# An antibody Fv against a NUDIX domain

The surface this antibody covers is a patchwork of helix, loop and strand. Two helical stretches present leucines and small alanines among charged side chains, while a proline-bearing loop leads toward the neighbouring strands. It belongs to a NUDIX domain-containing protein from Verrucomicrobiota.

Target sequence: MKRLTEYHGWVRRRGNVLLEQSHQRWRGLWILPRLLSRPLGSEPLHASEFPFTHHRITLEVFGVGEAPVAEESQRWFALDELAATPVPSPHRRALTALLGN

Starting Fv: VH: EVQLQESGPGLVKPSETLSLTCTVSGFSLSSSHISWVRQPPGKGLEWLGVMLSNGVAFYNSVFKSRLTISKDNSKNQVSLKLSSVTAADTAVYYCARYSPSSIDEMYWGQGTLVTVSS VL: DIVLTQSPDSLAVSLGERATINCRASESLTIFGHTMLHWFQQKPGQPPKLLIYRASSRASGIPDRFSGSGSRTDFTLTISSLQAEDVAVYYCHQNIDAIWTFGGGTKVEIK

The two are predicted to dock like this:
Amino acid sequence: MKRLTEYHGWVRRRGNVLLEQSHQRWRGLWILPRLLSRPLGSEPLHASEFPFTHHRITLEVFGVGEAPVAEESQRWFALDELAATPVPSPHRRALTALLGN
Amino acid sequence: EVQLQESGPGLVKPSETLSLTCTVSGFSLSSSHISWVRQPPGKGLEWLGVMLSNGVAFYNSVFKSRLTISKDNSKNQVSLKLSSVTAADTAVYYCARYSPSSIDEMYWGQGTLVTVSS
Amino acid sequence: DIVLTQSPDSLAVSLGERATINCRASESLTIFGHTMLHWFQQKPGQPPKLLIYRASSRASGIPDRFSGSGSRTDFTLTISSLQAEDVAVYYCHQNIDAIWTFGGGTKVEIK
Repeated sequence: MKRLTEYHGWVRRRGNVLLEQSHQRWRGLWILPRLLSRPLGSEPLHASEFPFTHHRITLEVFGVGEAPVAEESQRWFALDELAATPVPSPHRRALTALLGN
Repeated sequence: EVQLQESGPGLVKPSETLSLTCTVSGFSLSSSHISWVRQPPGKGLEWLGVMLSNGVAFYNSVFKSRLTISKDNSKNQVSLKLSSVTAADTAVYYCARYSPSSIDEMYWGQGTLVTVSS
Repeated sequence: DIVLTQSPDSLAVSLGERATINCRASESLTIFGHTMLHWFQQKPGQPPKLLIYRASSRASGIPDRFSGSGSRTDFTLTISSLQAEDVAVYYCHQNIDAIWTFGGGTKVEIK
């Protein structure tokens, strides 16, 4: 069983959440935007573990200070649209935690 | 005006593949989800799966091994194929359009009866 | 998988009287501050028709004798004064993550 850590961004704008389409795991579903590397000097806003195939994956989600222009695979979602949008369970749990108090 | 129309053969022999087409107008398949729902005579509604606006399909786990949903944006069509049918697959088949941002604007086709019989 | 359980399976109600239909979900249907439980009416030979969305909002053109209530896992559809045209089967429905589930249906008849 291999262990991996994946880093994702928490980006909000006017009540909307930025998500991206996954091109690999859960292809075509919406996930929190991937970060290329772990942000230095930052603590994650959310962390959890989940199994996938032969891996145990640690999901770490970090606040992103400025909202970037959405890349081609990314979209802004209002929360009512997001409720009916397919999101993999680990990312749905992260969204629930981050949108709660 | 938003319209959905199911079409296909009304009679399918056991063990063969049921093939249906949902033809749409008045909206873009690139901005809407299309669900397939069936209803056996005298029974409740049964969700089969969905074609998302982005071209990804999800299936009810009960049917996943026998079911394929595909779309052709240029023809305004979403297709359903259910393999290895039995009499239990006799039902009225519906397609339904919705958008996650406009849940109150859900539209259904009139349905088409498919009978599985020798 | 989310399971929706409707009760009763059928009920007979006199014209002008109240009909009450219940739907119970196997897990909370409230996500991101929105309750994703909907009600459909289906008359014989017709496709389902949306009555109530997000637990309590009436769809366009639906008479105010139809109302929905409830939260999380327990929901109710009420027809405050049953009319002859309300004879139908009623279904609760959820669509979280674009995955649909229907309740088993409740047949409403005139007593």

All structures and binding effects described here come from computational prediction, not laboratory measurement. Residues are numbered sequentially along each chain, without an antibody numbering scheme.

Initially, the light chain covers the target's helices from Leu79 to Ala84 and from Arg92 to Leu99, while the heavy chain reaches target Gly28, Leu29, Glu81, Ala84 and Pro86. Each variant is built from, and compared with, the incumbent, the best design so far.

## Heavy-chain Pro100Gly and light-chain Phe32Gln

Against the target, this pair makes for a far worse predicted binder. In the incumbent, heavy-chain Pro100 rests on target Glu81 and Ala84, and light-chain Phe32 lies against target Leu82, Ala83, Leu95, Thr96 and Leu99. The variant cannot be placed reliably. Glycine may loosen CDR-H3 and polar glutamine may suit the leucines poorly, but their effects are inseparable.

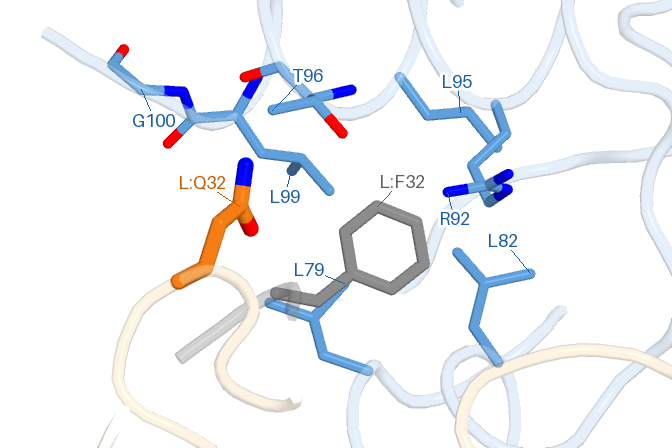
Light-chain Phe32Gln, overlaid on the incumbent's pose near target Leu82, Leu95 and Leu99, with the old side chain gray, the new one orange and target residues blue. Only one of the repeated predictions is pictured each time, with dashes for its possible hydrogen bonds; the text follows the consensus of the predictions, so the two can differ.

## Light-chain His34Met and Met36Val

The modelled interaction of this variant loses strength against the incumbent. Light-chain His34 originally touches target Leu79 and Asp80, and Met36 touches target Ala83. No dependable pose emerges, so lost polarity at 34 and shorter reach at 36 are only possible explanations.

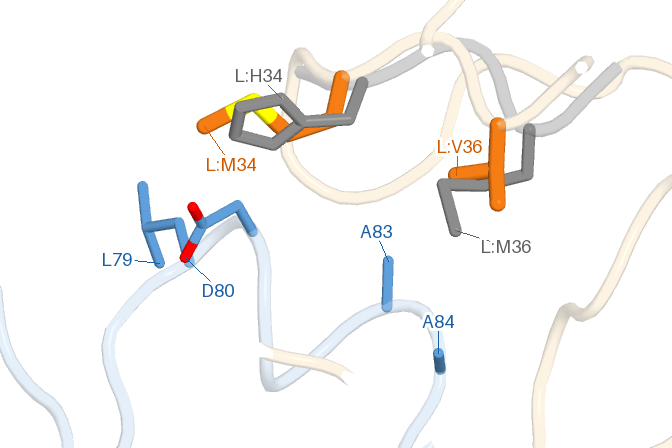
Light-chain His34Met and Met36Val beside target Leu79, Asp80 and Ala83.

## Light-chain Phe32Tyr

Swap in Phe32Tyr and the Fv ends up a stronger predicted binder, becoming the incumbent. The ring stays against target Leu82, Ala83, Leu95 and Leu99 but leaves Thr96, while heavy-chain Asn54 gains contact with target Gln21. Tyrosine preserves the aromatic face and adds a hydroxyl, although no hydrogen bond appears here to explain the gain.

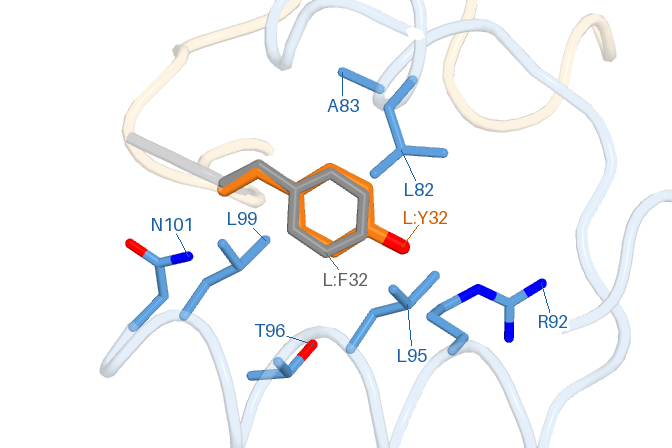
Light-chain Phe32Tyr among target Leu82, Arg92, Leu95, Thr96 and Leu99.

## Heavy-chain Asn54Met and Ser101His

These mutations make for a worse binder in the prediction. Heavy-chain Asn54 hydrogen-bonds to target Gln21 and the Gly28 backbone, whereas methionine merely lies against target Gln21 and Trp30. Heavy-chain His101 touches target Glu81, as serine does. Losing the amide's bonds plausibly outweighs the extra contacts that light-chain Tyr32 makes in this variant.

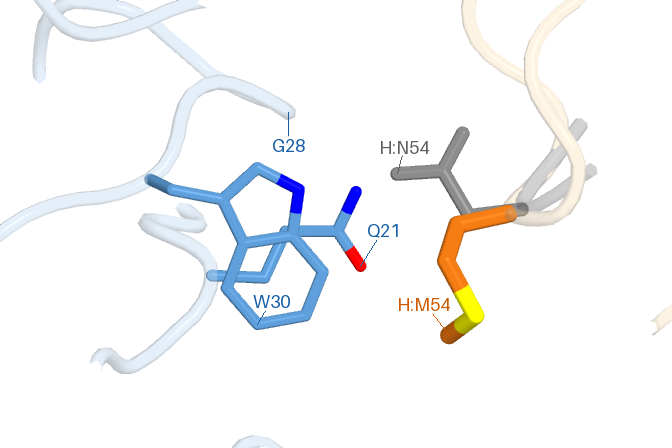
Heavy-chain Asn54Met near target Gln21, Gly28 and Trp30.

## Heavy-chain Phe58Ile and light-chain His34Asn

The computed interaction gains strength over the incumbent, and both mutations are carried forward. Heavy-chain Ile58 keeps target Pro86 but gives up phenylalanine's contact with Leu29. Light-chain Asn34 stays against target Asp80 and replaces simple contact with Leu79 by a hydrogen bond to its backbone. That bond may help, though this comparison cannot divide the credit.

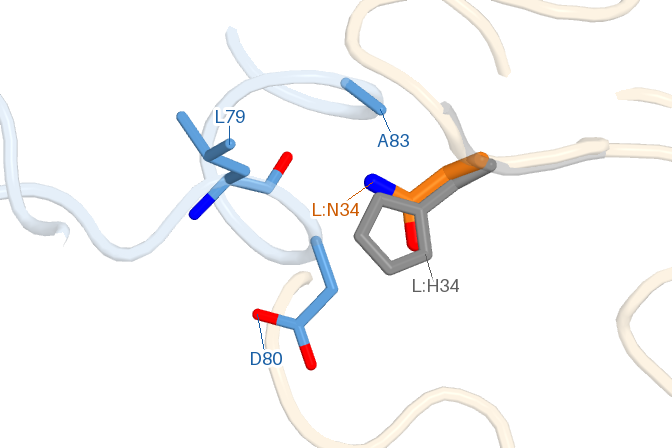
Light-chain His34Asn beside target Leu79 and Asp80.

## Heavy-chain Asn54Gln and light-chain Ile31Leu

With these swapped in, the Fv is expected to bind more strongly, and both join the incumbent. Heavy-chain Gln54 retains the bond to the target's Gly28 backbone. Light-chain Leu31 keeps target Ala83 but releases Arg92, while neighbouring Tyr32 now hydrogen-bonds to target Arg92 and Thr96. A subtle reseating may let the tyrosine use its hydroxyl.

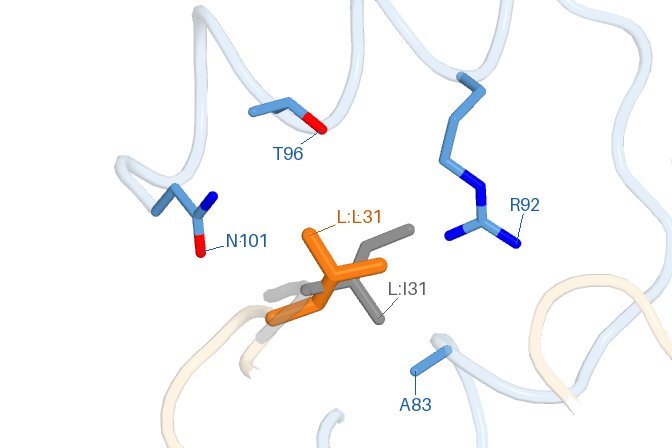
Light-chain Ile31Leu near target Ala83, Arg92 and Thr96.

## Heavy-chain Gln54Asn

Reverting to asparagine makes for a worse predicted binder. Either amide reaches the target's Gly28 backbone, but with the shorter one, heavy-chain Leu52 loses target Pro86 and light-chain Tyr32 loses its bonds to target Arg92 and Thr96. This single change supports glutamine, whose extra length perhaps lets the whole Fv sit more favorably.

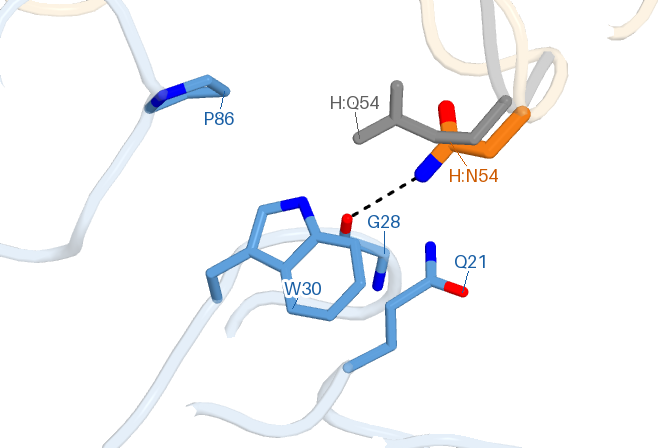
Heavy-chain Gln54Asn with target Gln21, Gly28, Trp30 and Pro86.

## Light-chain Leu31Trp and Asn95Gln

The predicted interaction loses a great deal of strength against the incumbent. Where light-chain Leu31 touches only target Ala83, tryptophan also spreads over Leu82, Arg92, Leu95 and Leu99 and hydrogen-bonds to Thr96. Light-chain Gln95 settles on target Ala84, which asparagine only grazes. However, light-chain Tyr32 loses target Leu82, Leu95 and its Arg92 bond, suggesting that the two rings compete for one patch.

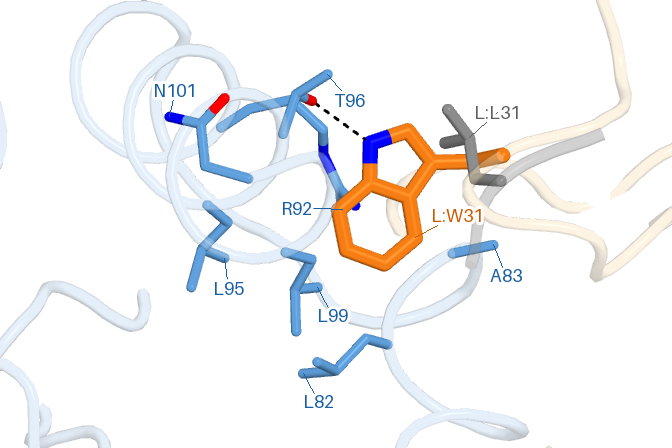
Light-chain Leu31Trp against target Leu82, Arg92, Leu95, Thr96 and Leu99.

## Heavy-chain Ile58Phe

Swap phenylalanine back in and the Fv ends up a far weaker binder in the model. The ring adds target Leu29 to isoleucine's contact with Pro86, yet light-chain Arg54 loses its hydrogen bond to the target's Asp80 backbone. The bulk may shift the Fv, though the contacts hardly explain so large a drop.

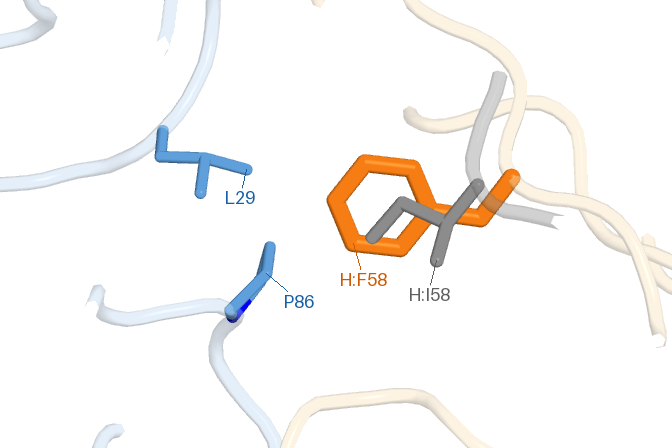
Heavy-chain Ile58Phe beside target Leu29 and Pro86.

## Heavy-chain Leu52Arg and light-chain Ile96Arg

The two arginines make for a far worse predicted binder. Heavy-chain Leu52 normally rests on target Pro86, and light-chain Ile96 only brushes target Ala83 and Ala84. The variant's placement is uncertain. Long, charged side chains probably fit poorly against these small nonpolar residues, but either mutation could be responsible.

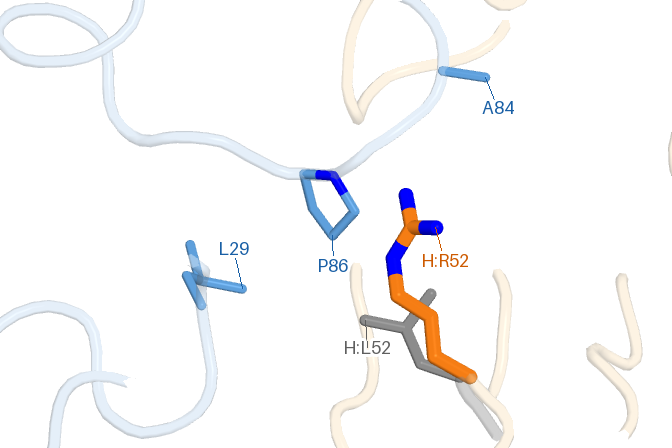
Heavy-chain Leu52Arg, overlaid on the incumbent's pose near target Leu29, Ala84 and Pro86.

## Heavy-chain Pro100Asn, light-chain Leu31Val and Tyr32Met

This variant's modelled interaction is much weaker than the incumbent's. Heavy-chain Asn100 keeps proline's contact with target Ala84, adds Glu81 and hydrogen-bonds to Thr85. Light-chain Val31 adds target Arg92 to Ala83. Light-chain Met32 still covers target Leu82, Leu95 and Leu99 but loses Leu79 and the bonds to Arg92 and Thr96. Losing tyrosine's ring and hydroxyl, or proline's rigidity, could outweigh the additions.

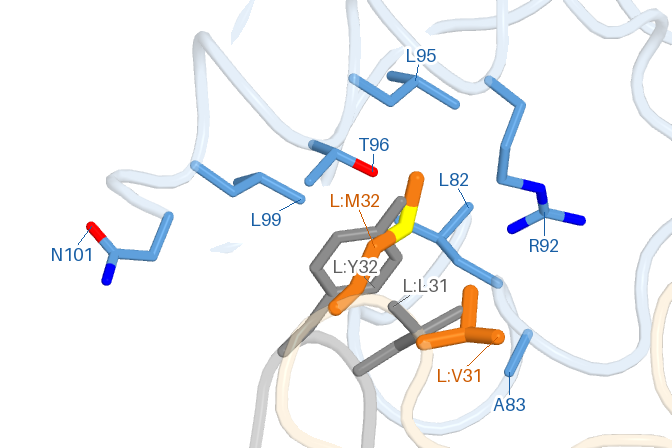
Light-chain Tyr32Met and Leu31Val near target Ala83, Arg92, Leu95 and Thr96.

## Light-chain Asn34Gln and Arg54Asn

Introduce this pair and the Fv is predicted to bind far more weakly. In the incumbent, light-chain Asn34 and Arg54 hydrogen-bond to the backbone of target Leu79 and Asp80, respectively. The variant finds no convincing pose. Lengthening one donor while shortening and neutralizing the other may spoil the fit to this acidic site.

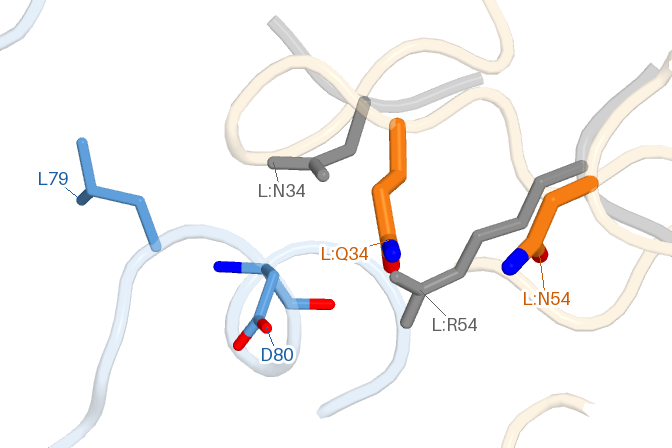
Light-chain Asn34Gln and Arg54Asn, overlaid on the incumbent's pose beside target Leu79 and Asp80.

## Heavy-chain Ser101Leu

Against the target, Ser101Leu makes for an essentially unchanged predicted binder, and the incumbent stays. Leucine touches target Glu81 just as serine does. Extra hydrocarbon apparently finds little to bury beside this charged residue.

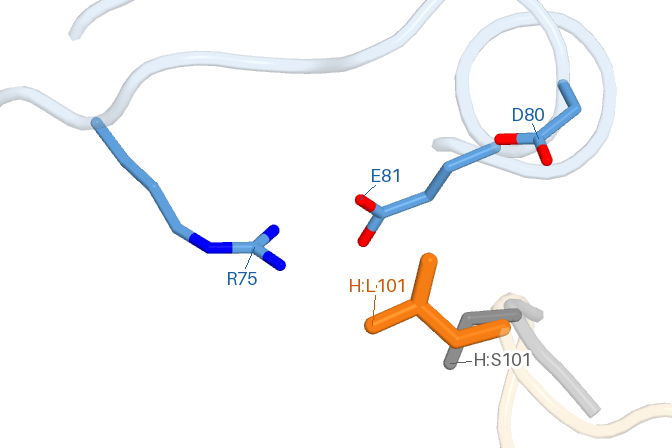
Heavy-chain Ser101Leu near target Arg75, Asp80 and Glu81.

## Light-chain Thr30Ala and Tyr32Glu

The computed interaction falls far below the incumbent's in strength. Light-chain Thr30 scarcely reaches target Asn101, whereas Tyr32 covers target Leu79, Leu82, Leu95 and Leu99 and bonds to Arg92 and Thr96. No reliable pose remains. Placing a carboxylate among leucines is the likelier cause, though it is not tested alone.

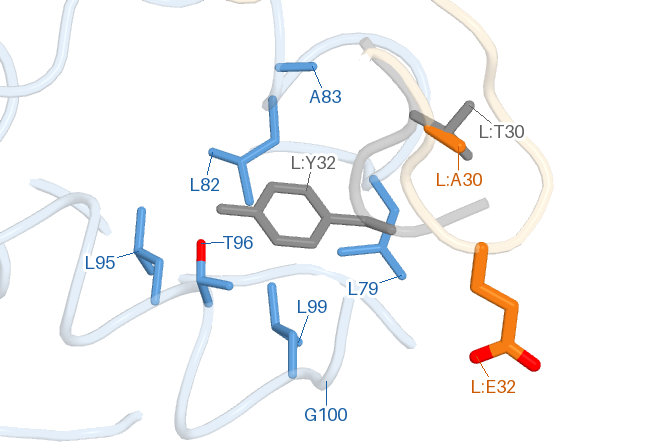
Light-chain Tyr32Glu and Thr30Ala, overlaid on the incumbent's pose near target Leu82, Leu95 and Leu99.

## Heavy-chain Ser53Glu, light-chain Arg54Lys and Asn95Leu

Swap in all three and the Fv ends up a stronger predicted binder, taking over as the incumbent. Heavy-chain Glu53 forms a salt bridge with target Arg75, where serine has no consistent contact. Light-chain Lys54 preserves arginine's bond to the target's Asp80 backbone, and light-chain Leu95 rests on target Ala84, which asparagine only skims. Both the charge pairing and the nonpolar contact may contribute.

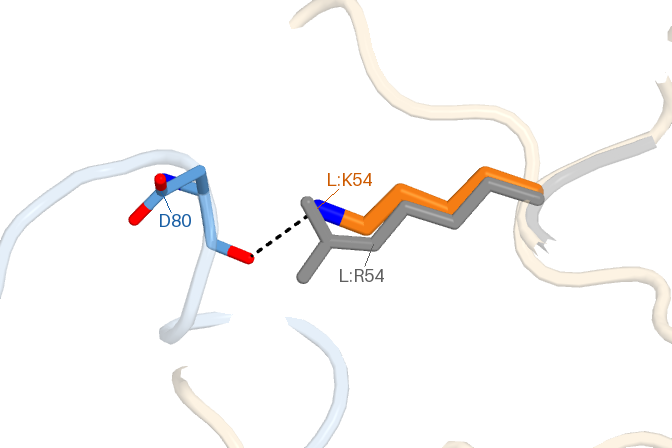
Light-chain Arg54Lys beside target Asp80.

## Heavy-chain Ile58His

Ile58His makes for a worse binder in the model. In the current incumbent, heavy-chain Ile58 touches both Leu29 and Pro86 of the target, while histidine holds no lasting contact. Together with the phenylalanine result, this suggests that the site prefers a compact aliphatic group to a ring.

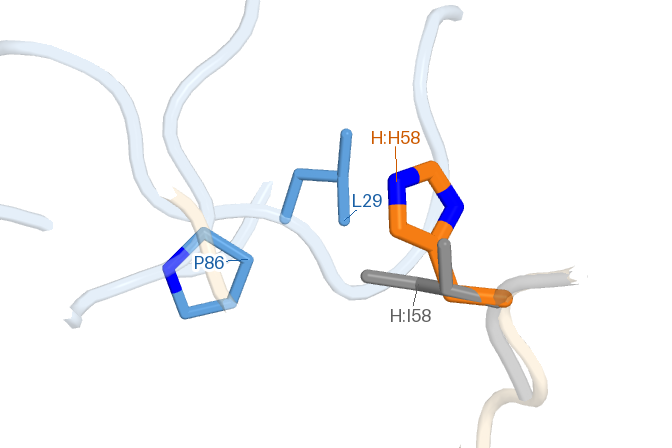
Heavy-chain Ile58His near target Leu29 and Pro86.

## Light-chain Leu31Met and Asp97Asn

The predicted interaction roughly keeps the strength of the incumbent, which is retained. Light-chain Met31 adds target Arg92 to leucine's contact with Ala83. Light-chain Asn97 preserves aspartate's bonds to the backbone of target Ala83 and Val87, while the Arg92 salt bridge becomes a hydrogen bond. The charge may be dispensable, or methionine may offset its loss.

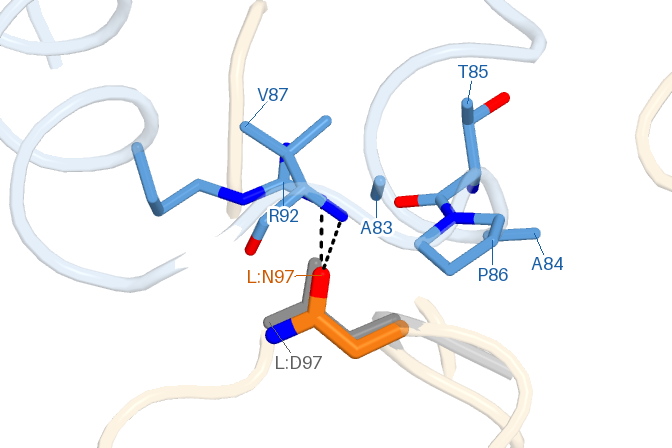
Light-chain Asp97Asn with target Ala83, Val87 and Arg92.

## The combined mutations and the target's preferences

The best design carries heavy-chain Ser53Glu, Asn54Gln and Phe58Ile with light-chain Ile31Leu, Phe32Tyr, His34Asn, Arg54Lys and Asn95Leu. It is predicted to bind far better than the starting Fv, with a confidently modelled interface.

Final Fv: VH: EVQLQESGPGLVKPSETLSLTCTVSGFSLSSSHISWVRQPPGKGLEWLGVMLEQGVAIYNSVFKSRLTISKDNSKNQVSLKLSSVTAADTAVYYCARYSPSSIDEMYWGQGTLVTVSS VL: DIVLTQSPDSLAVSLGERATINCRASESLTLYGNTMLHWFQQKPGQPPKLLIYKASSRASGIPDRFSGSGSRTDFTLTISSLQAEDVAVYYCHQLIDAIWTFGGGTKVEIK

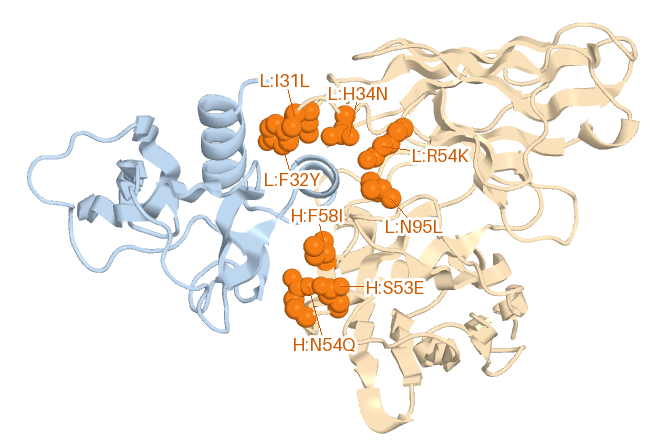
The whole final complex, with the target pale blue, the binder pale orange and side chains that differ from the start as orange spheres.

On the light chain, the predictions favor tyrosine at 32, covering the target's leucines and bonding to Arg92 and Thr96, with a moderate aliphatic neighbour at 31. They favor a short amide at 34 and a long, basic donor at 54 near target Asp80, plus leucine at 95 against target Ala84. Light-chain Asp97 and Ala98 pair their backbones with target Ala83 and Ala84.

On the heavy chain, they favor leucine at 52 and isoleucine at 58 around target Pro86, glutamate at 53 facing target Arg75, glutamine at 54 reaching target Gly28, and proline at 100. Position 101 accepts serine or leucine. The evidence is firmest for light-chain Tyr32 and heavy-chain Gln54 and Ile58, each tested alone.

The predictions discourage rings at heavy-chain 58 and, less directly, tryptophan crowding light-chain Tyr32, loss of that tyrosine's ring, and charges against the target's nonpolar patches.